Designing a nanobody against a DUF5655 domain-containing protein

Target, a DUF5655 domain-containing protein from Eubacteriales (possibly one domain of it): MDQEKLDLFFAKKPQLKSLFLTLDGMLRQRYGSLFFKVQKSQISFCDPRPFCWVWLPIRDGIKGRPEEYLVVSFGLDHEIRHSRLIEAVEPYPGRWTHHTIVSKETELDEELMGWILEAHEWMVNK

Starting binder, a nanobody: QVQLQESGGGTVQPGGSLKLSCSAAPEYADSIALMGWFRQAPGQEREFVAGIDLFIDRTYYADSVKGRFTISRDNAMNAVYLQMNSVKAEDTAVYYCAARLSLLRNPSASRDYYWGQGTQVTVSS

Predicted complex (target, then binder):
């Protein structure tokens, strides 16, 4: 675990670190070899290739958004259209990056975990 | 509405190199989700060449250019570059910079790509 980099990543929003660690714990229960890498602008979950990303919004105060939140991103070979998915982009034909926001632990639920598990499955079978 | 400025096109010999650049106006510095390049040869449909997902910092390449072209970005300039190496006659096309705004930053933004005017790349034997 890259604790010093993790502390620096969340330095301006330390409450979001605990939310991230809850997500890490939930994924680690499922995948025994899971690890994450802390990079300059995002954290990637890997097993062993990246399949889920966590990053912080560049700016605060967007209308209709929680005051503090994580962005959770994952890739699939198709678009899911769902009200929780605030953005889905296709950077390469047949590869869709989905973005959702998480501001509290109750949003780390079976629905979100289902999407992340599907992204993990796609990463493994590629 | 996003204005994209392209440069770097021209004529190059087979096996040679060119570097294309594309920048967006500074007011869009943190509003673009995807930025990259498409190309269109005469009589052909526009095809994807290379792109960057600017939020998770991942690059993507069409199979036809993988290993020969490299896309990169300049965070400060809100710009992307396409380094074209080992060019082939088949790479002759008009190259278009493309950008898509983030719905994360602007929930009302269009889901459509914004396009540059294009820059001609000609590989002459």
């Amino acid at each position: 675990m890259d604790q010093e980099k993790l502390d620096l990543f969340f330095a301006k929003k330390p409450q979001l670190k605990s939310l991230f660690l809850t997500l890490d714990g939930m994924l680690r229960q499922r995948y025994g070899s899971l690890f994450f890498k802390v990079q300059k602008s995002q954290i990637s979950f890997c097993d062993p290739r990246p399949f889920c990303w966590v990053w912080l919004p560049i700016r605060d105060g967007i209308k209709g958004r929680p005051e503090e939140y994580l962005v959770v991103s994952f890739g699939l070979d198709h678009e899911i259209r769902h009200s929780r998915l605030i953005e889905a982009v296709e950077p390469y034909p047949g590869r869709w990056t989905h973005h959702t926001i998480v501001s509290k632990e109750t949003e780390l639920d079976e629905e979100l975990m289902g999407w992340i598990l599907e992204a993990h499955e796609w990463m493994v079978n590629k | 509405q996003v204005q994209l400025q392209e440069s770097g096109g021209g004529t190059v010999q087979p096996g040679g190199s060119l570097k294309l650049s594309c920048s967006a106006a500074p007011e869009y510095a943190d509003s673009i989700a995807l930025m990259g390049w498409f190309r269109q040869a005469p009589g052909q449909e526009r095809e994807f060449v290379a792109g960057i997902d600017l939020f998770i910092d991942r690059t993507y390449y069409a199979d036809s250019v993988k290993g020969r072209f490299t896309i990169s970005r300049d965070n400060a300039m809100n710009a992307v570059y396409l380094q074209m190496n080992s060019v082939k006659a088949e790479d002759t096309a008009v190259y278009y910079c493309a950008a898509r705004l983030s719905l994360l930053r602007n929930p009302s933004a269009s889901r459509d790509y914004y396009w540059g005017q294009g820059t001609q790349v000609t590989v002459s034997s």

The site spans target strands bearing Trp53, Trp55, Val71, Ile86, Glu87, Val89, Thr97 and His99, and loops bearing Gln42, Arg59, Arg65, Pro91, Tyr92 and Arg95. The binder meets it mainly through its three CDR loops. Residues are numbered sequentially along each chain, not by an antibody scheme, and the starting binder is the first running best. All structures and binding outcomes here come from computation, not measurement.

1. Are asparagine in place of the binder's Leu34 and isoleucine in place of Leu103 expected to enhance or reduce affinity? Prediction: neither, so the running best stands. In CDR1, Leu34 rests against the target's Val89 and Pro91, which the polar asparagine only grazes. In CDR3, isoleucine keeps the backbone hydrogen bonds to the target's Arg65 and Glu87 and adds packing against Glu87. A loss and a gain may cancel, or both may be minor.

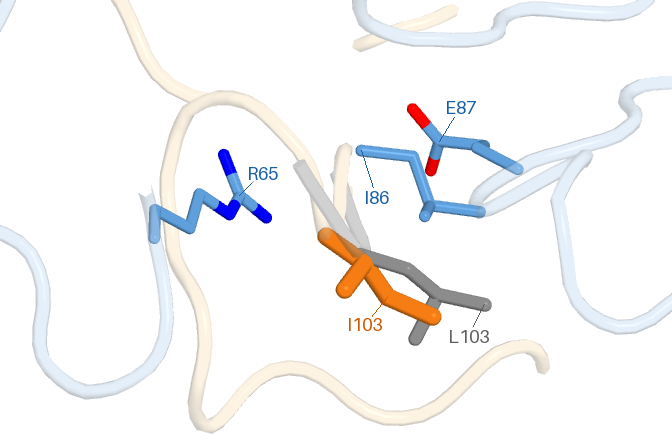
Isoleucine in place of Leu103 near the target's Arg65, Ile86 and Glu87, with the old side chain gray, the new one orange and target residues blue. In every panel, a dashed line is a polar contact in that particular model; the text follows the consensus of the predictions, so the two can differ.

2. Does the design with asparagine in place of the binder's Phe55 hold the target more tightly? Prediction: seemingly not; its grip loosens greatly, and the change is dropped. This CDR2 phenylalanine lies against the target's Trp55, and with asparagine no reliable bound arrangement emerges. A small polar amide is probably a poor substitute for a ring that covers tryptophan's broad, nonpolar face.

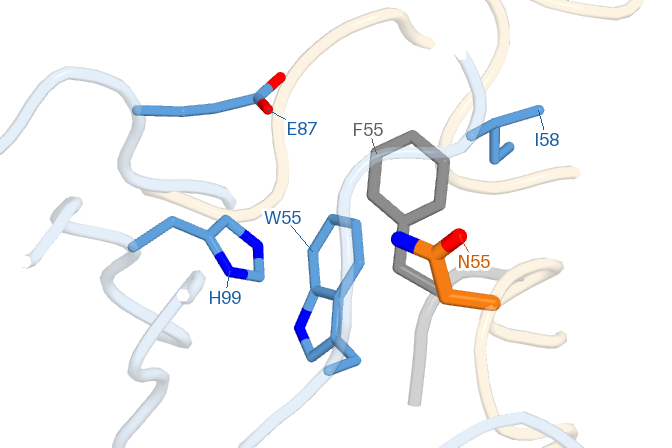
Asparagine in place of Phe55, overlaid on the earlier pose, with the target's Trp55, Ile58, Glu87 and His99.

3. Would tryptophan in place of the binder's Tyr60 strengthen its grip? Prediction: no, it weakens the grip, and tyrosine stays. Tyr60, in CDR2, leans on the target's Pro91, Tyr92 and Arg95. The tryptophan design cannot be placed with confidence, which suggests that this target loop has trouble accommodating a larger ring.

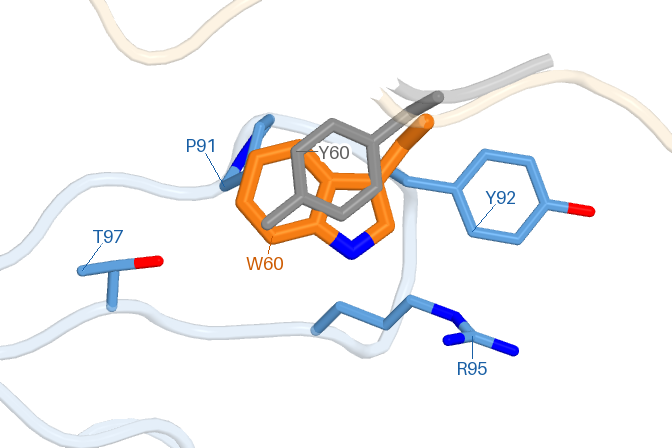
Tryptophan in place of Tyr60 beside the target's Pro91, Tyr92, Arg95 and Thr97.

4. Is the interaction likely to be reinforced by lysine in place of the binder's Arg100 and leucine in place of Arg105? Prediction: yes, greatly, and this becomes the running best. Both lie in CDR3. Arg100 hydrogen-bonds to the backbone of the target's Ala88 and packs against Val89, whereas lysine just brushes Val89. Arg105 only skims the target's Ile58, Arg59, Ile62 and Arg65, whereas leucine settles against Arg59. Elsewhere, binder Phe48 loses its packing on target Pro93, and binder Leu103 its backbone bond to target Arg65. Removing a positive charge beside target arginines could outweigh these losses, but neither change is tested alone.

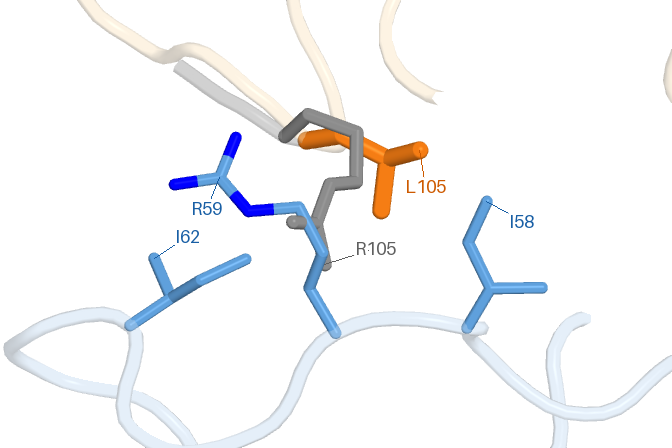
Leucine in place of Arg105 with the target's Ile58, Arg59 and Ile62.

5. Are tyrosine in place of the binder's Phe55 and phenylalanine in place of Ser102 expected to enhance or reduce affinity? Prediction: to reduce it sharply, so neither is kept. In the running best, Phe55 meets the target's Trp55, and Ser102 in CDR3 hydrogen-bonds to the target's Glu87. The new design has no dependable pose. Tyrosine adds a hydroxyl to a nonpolar contact, while phenylalanine puts a bulky ring without a hydrogen-bond donor beside a carboxylate. Either could be responsible.

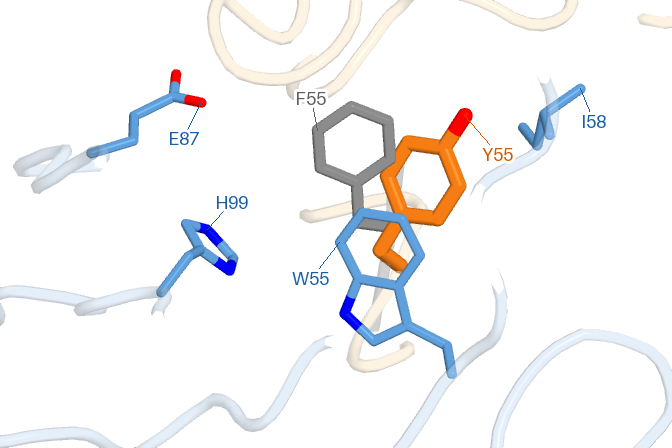
Tyrosine in place of Phe55 with the target's Trp55, Ile58, Glu87 and His99.

6. Does the design with glycine in place of the binder's Asp53 and alanine in place of Ser102 hold on more tightly? Prediction: seemingly not; its grip is far looser, and it is set aside. Asp53, in CDR2, has only glancing contact with the target's Val89 and Thr97, and this design yields no trustworthy complex. Alanine lacks the hydroxyl that serine offers the target's Glu87, and glycine may make CDR2 more flexible. Their effects cannot be separated.

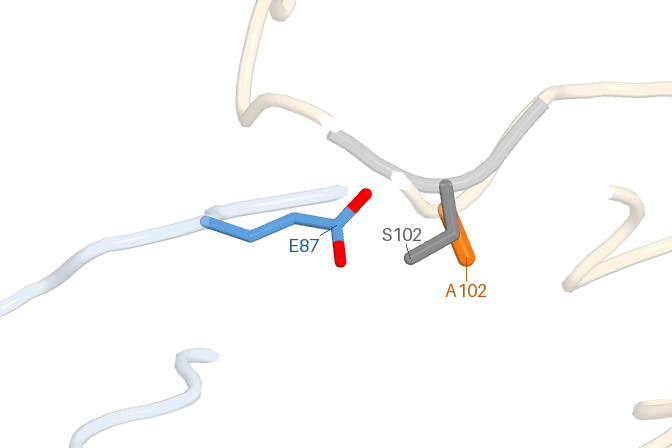
Alanine in place of Ser102, overlaid on the earlier pose, with the target's Glu87.

7. Would isoleucine in place of the binder's Leu34 and serine in place of Asp53 strengthen its grip? Prediction: no, they weaken it, and the running best stands. Isoleucine covers the target's Val89 and Pro91 as leucine does. Serine trades aspartate's faint contact with the target's Val89 and Thr97 for a faint one with Pro91. Hydrogen bonds even appear from binder Ser31 to target Arg59, and between the backbone of binder Ile56 and target Gln42. The contacts do not explain the decline.

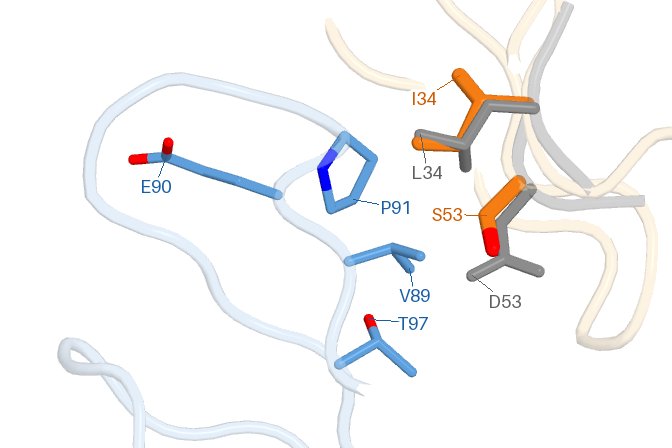
Isoleucine in place of Leu34 and serine in place of Asp53 with the target's Val89, Glu90, Pro91 and Thr97.

8. Is the interaction likely to be reinforced by tyrosine in place of the binder's Ala33 and valine in place of Arg58? Prediction: no, it is likely badly undermined, and both are dropped. Ala33, in CDR1, sits at the fringe of the target's Glu87, and Arg58, in CDR2, lies against the target's Trp53. No convincing pose is found after the changes. Tyrosine may crowd the interface, or the short, branched valine may fail to reach the tryptophan.

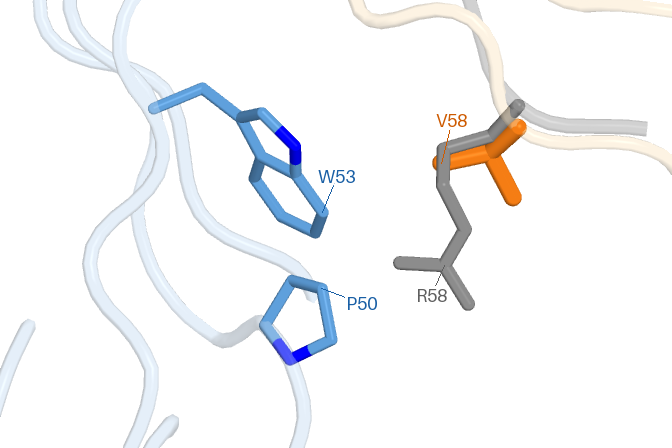
Valine in place of Arg58 with the target's Pro50 and Trp53.

9. Are glutamate in place of the binder's Arg58 and valine in place of Leu103 expected to enhance or reduce affinity? Prediction: to enhance it, giving a new running best. Glutamate packs against the target's Trp53 as arginine does, and valine preserves the backbone hydrogen bond to the target's Glu87. These unchanged contacts do not account for the gain. A negative charge may better suit a site with the target's Arg95 and Lys126 nearby, though valine could also contribute.

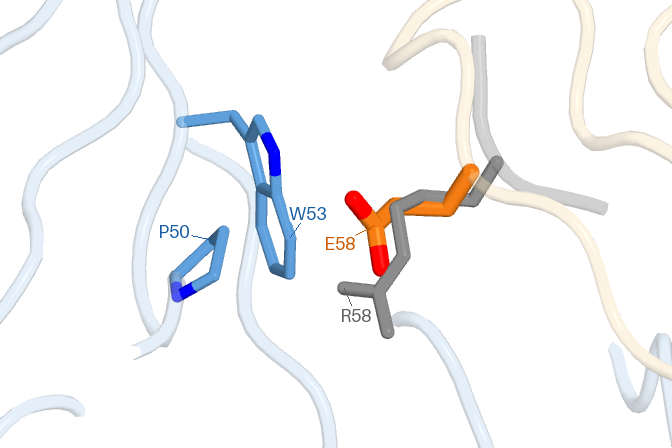
Glutamate in place of Arg58 with the target's Pro50 and Trp53.

10. Does the design with glycine in place of the binder's Tyr60 hold on more tightly? Prediction: seemingly yes, and it becomes the running best. The ring's packing against the target's Pro91, Tyr92 and Arg95 gives way to a light touch on Tyr92. However, binder Asp53 now packs against target Pro91 and hydrogen-bonds to Thr97, while binder Asp57 hydrogen-bonds to target Gln42. Removing bulk may let CDR2 seat better, which also fits the poorer outcome with tryptophan.

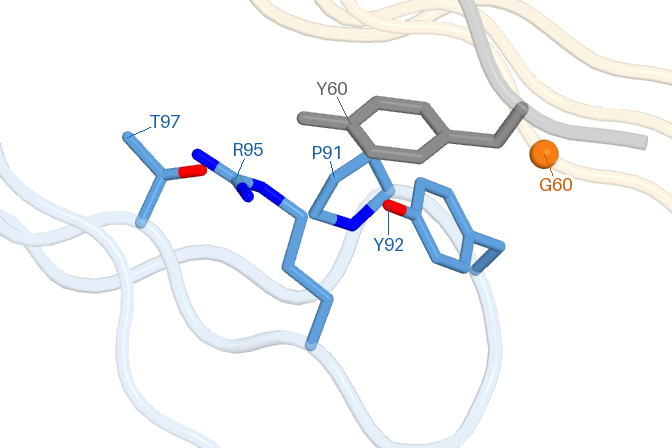
Glycine in place of Tyr60 with the target's Pro91, Tyr92, Arg95 and Thr97.

11. Would tyrosine in place of the binder's Asp53 and methionine in place of Ile56 strengthen its grip? Prediction: no, they weaken it greatly, and neither is kept. Tyrosine spreads over the target's Val89, Pro91, Thr97 and His99, bonding to His99 instead of Thr97. Methionine, also in CDR2, keeps the packing on target Trp53 and reaches Thr97, but the backbone bond to Gln42 goes. Binder Val103 gains contacts with target Arg65 and Glu87, while binder Asp30, Leu34 and Asp57 lose theirs with target Ile58, Val89 and Gln42, respectively. The added bulk seems to shift the binder off useful contacts.

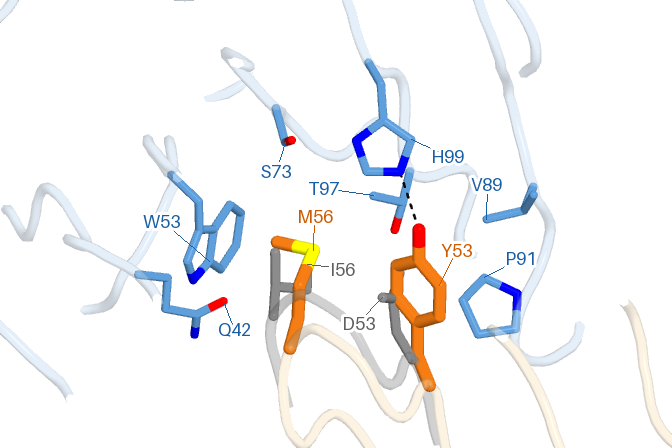
Methionine in place of Ile56 and tyrosine in place of Asp53 with the target's Gln42, Trp53, Ser73, Val89, Pro91, Thr97 and His99.

12. Is the interaction likely to be reinforced by tyrosine in place of the binder's Ser31? Prediction: no, it is likely left about as is, so serine stays. This CDR1 serine hydrogen-bonds to the target's Arg59, while tyrosine packs against it. Arginine can engage either a hydroxyl or an aromatic ring, so the exchange may be roughly even.

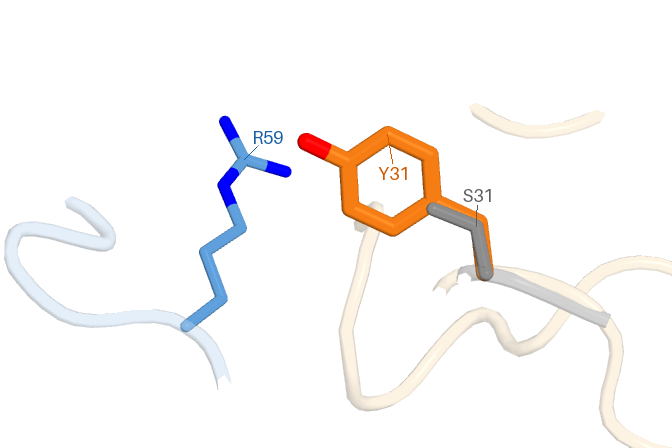
Tyrosine in place of Ser31 with the target's Arg59.

13. Are phenylalanine in place of the binder's Leu34 and valine in place of Ser102 expected to enhance or reduce affinity? Prediction: to reduce it greatly, so the running best stands. Phenylalanine keeps leucine's packing on the target's Pro91 but not on Val89. Valine cannot form serine's hydrogen bond and scarcely reaches the target's Glu87. Binder Asp57 also lets go of target Gln42. The lost polar contacts plausibly matter, though the blame cannot be assigned to one change.

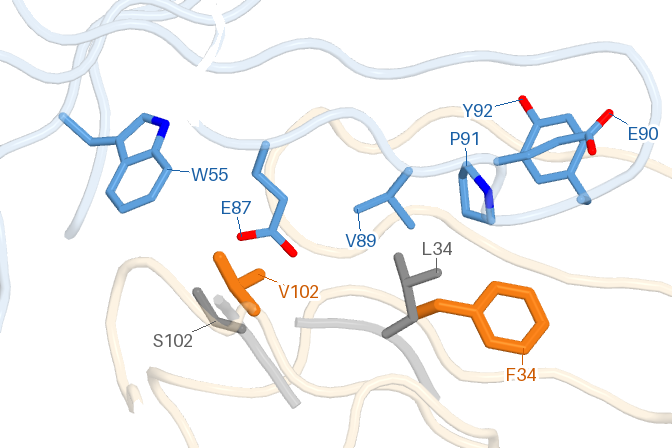
Phenylalanine in place of Leu34 and valine in place of Ser102 with the target's Trp55, Glu87, Val89, Glu90, Pro91 and Tyr92.

14. Does the design with threonine in place of the binder's Ser102 hold on more tightly? Prediction: seemingly not; its grip loosens, and serine stays. Threonine retains the hydrogen bond to the target's Glu87, but its neighbors rearrange. Binder Leu104 stops packing against target Glu87, while Val103 gains that packing and a backbone bond to target Arg65, and binder Leu105 reaches target Ile62. A hydroxyl alone is apparently insufficient, and the extra methyl group may disturb the fit of CDR3.

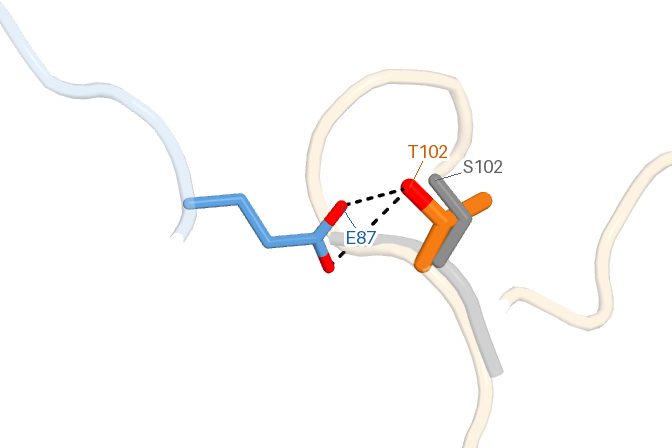
Threonine in place of Ser102 with the target's Glu87.

15. Would lysine in place of the binder's Asn106 strengthen its grip? Prediction: no, binding stays roughly where it is, and asparagine remains. Both side chains make only marginal contact with the target's Arg59. This CDR3 position is probably exposed enough for the added charge to matter little.

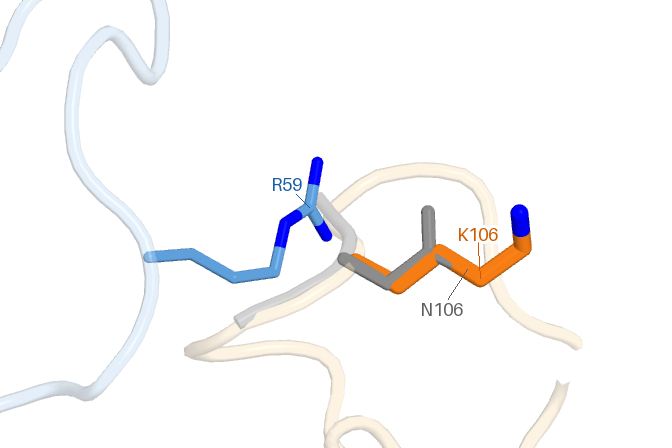
Lysine in place of Asn106 with the target's Arg59.

16. Is the interaction likely to be reinforced by leucine in place of the binder's Phe55 and phenylalanine in place of Leu104? Prediction: no, it is likely severely undermined, and both are dropped. Leucine at 55 still meets the target's Trp55 and adds His99. In CDR3, Leu104 nestles among the target's Trp55, Val71, Ile86, Glu87 and His99. Phenylalanine there exchanges His99 for Arg65 and Ile101, keeping the backbone bond to Arg65. Binder Tyr113 gains a bond to the backbone of target Glu90, but binder Asp30, Asp57 and Leu105 lose contacts with target Ile58, Gln42 and Pro57, respectively. The ring may be too large for this pocket, or missed at position 55, or both.

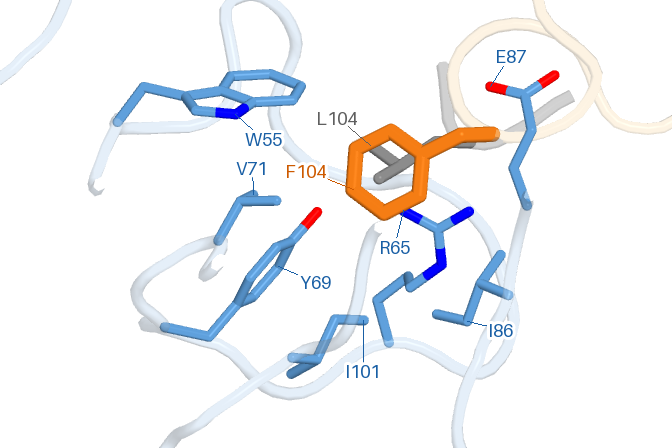
Phenylalanine in place of Leu104 with the target's Trp55, Arg65, Tyr69, Val71, Ile86, Glu87 and Ile101.

The overall best is design 10, predicted to bind far better than the starting binder, with a confidently modelled interface. It carries Glu58, Gly60, Lys100, Val103 and Leu105.

Final binder: QVQLQESGGGTVQPGGSLKLSCSAAPEYADSIALMGWFRQAPGQEREFVAGIDLFIDETGYADSVKGRFTISRDNAMNAVYLQMNSVKAEDTAVYYCAAKLSVLLNPSASRDYYWGQGTQVTVSS

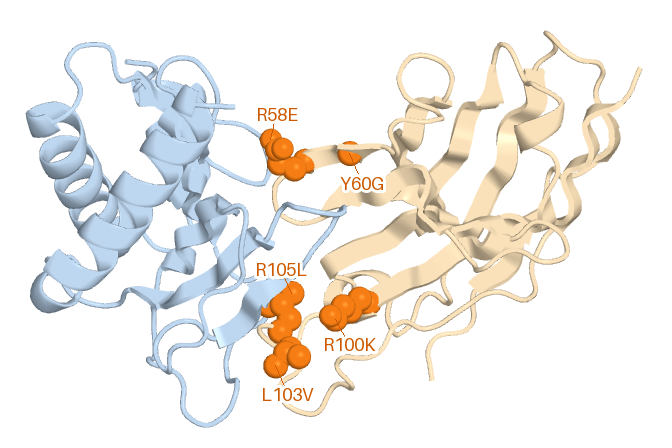
The final complex, with the target pale blue, the binder pale orange and side chains that differ from the start as orange spheres.

What does this target want from a binder? The predictions favor nonpolar side chains around the target's Trp55: phenylalanine at binder position 55, and leucine at 104, which also reaches Val71, Ile86 and His99. Binder Leu34 covers target Val89 and Pro91, framework Phe48 meets target Tyr92 and Pro93, and binder Ile56 rests on target Trp53.

They also favor small polar partners: binder Ser102 for target Glu87, Asp53 for target Thr97, and Asp57 for target Gln42. The backbones of binder residues 103, 104 and 105 bond to target Glu87, Arg65 and Arg59, respectively. Near the target's arginines, the best design replaces positive charges with Glu58, which forms a salt bridge with target Arg95, and Leu105, which packs against target Pro57 and Ile58, although each arrives alongside another change.

The predictions argue against a bulky ring at binder position 60, where glycine does best, and against replacing Phe55 or Ser102, where even threonine falls short. Larger rings at 33, 34, 53 and 104 appear only in poorly faring paired changes, so they warrant caution, while positions 31 and 106 tolerate the changes tried.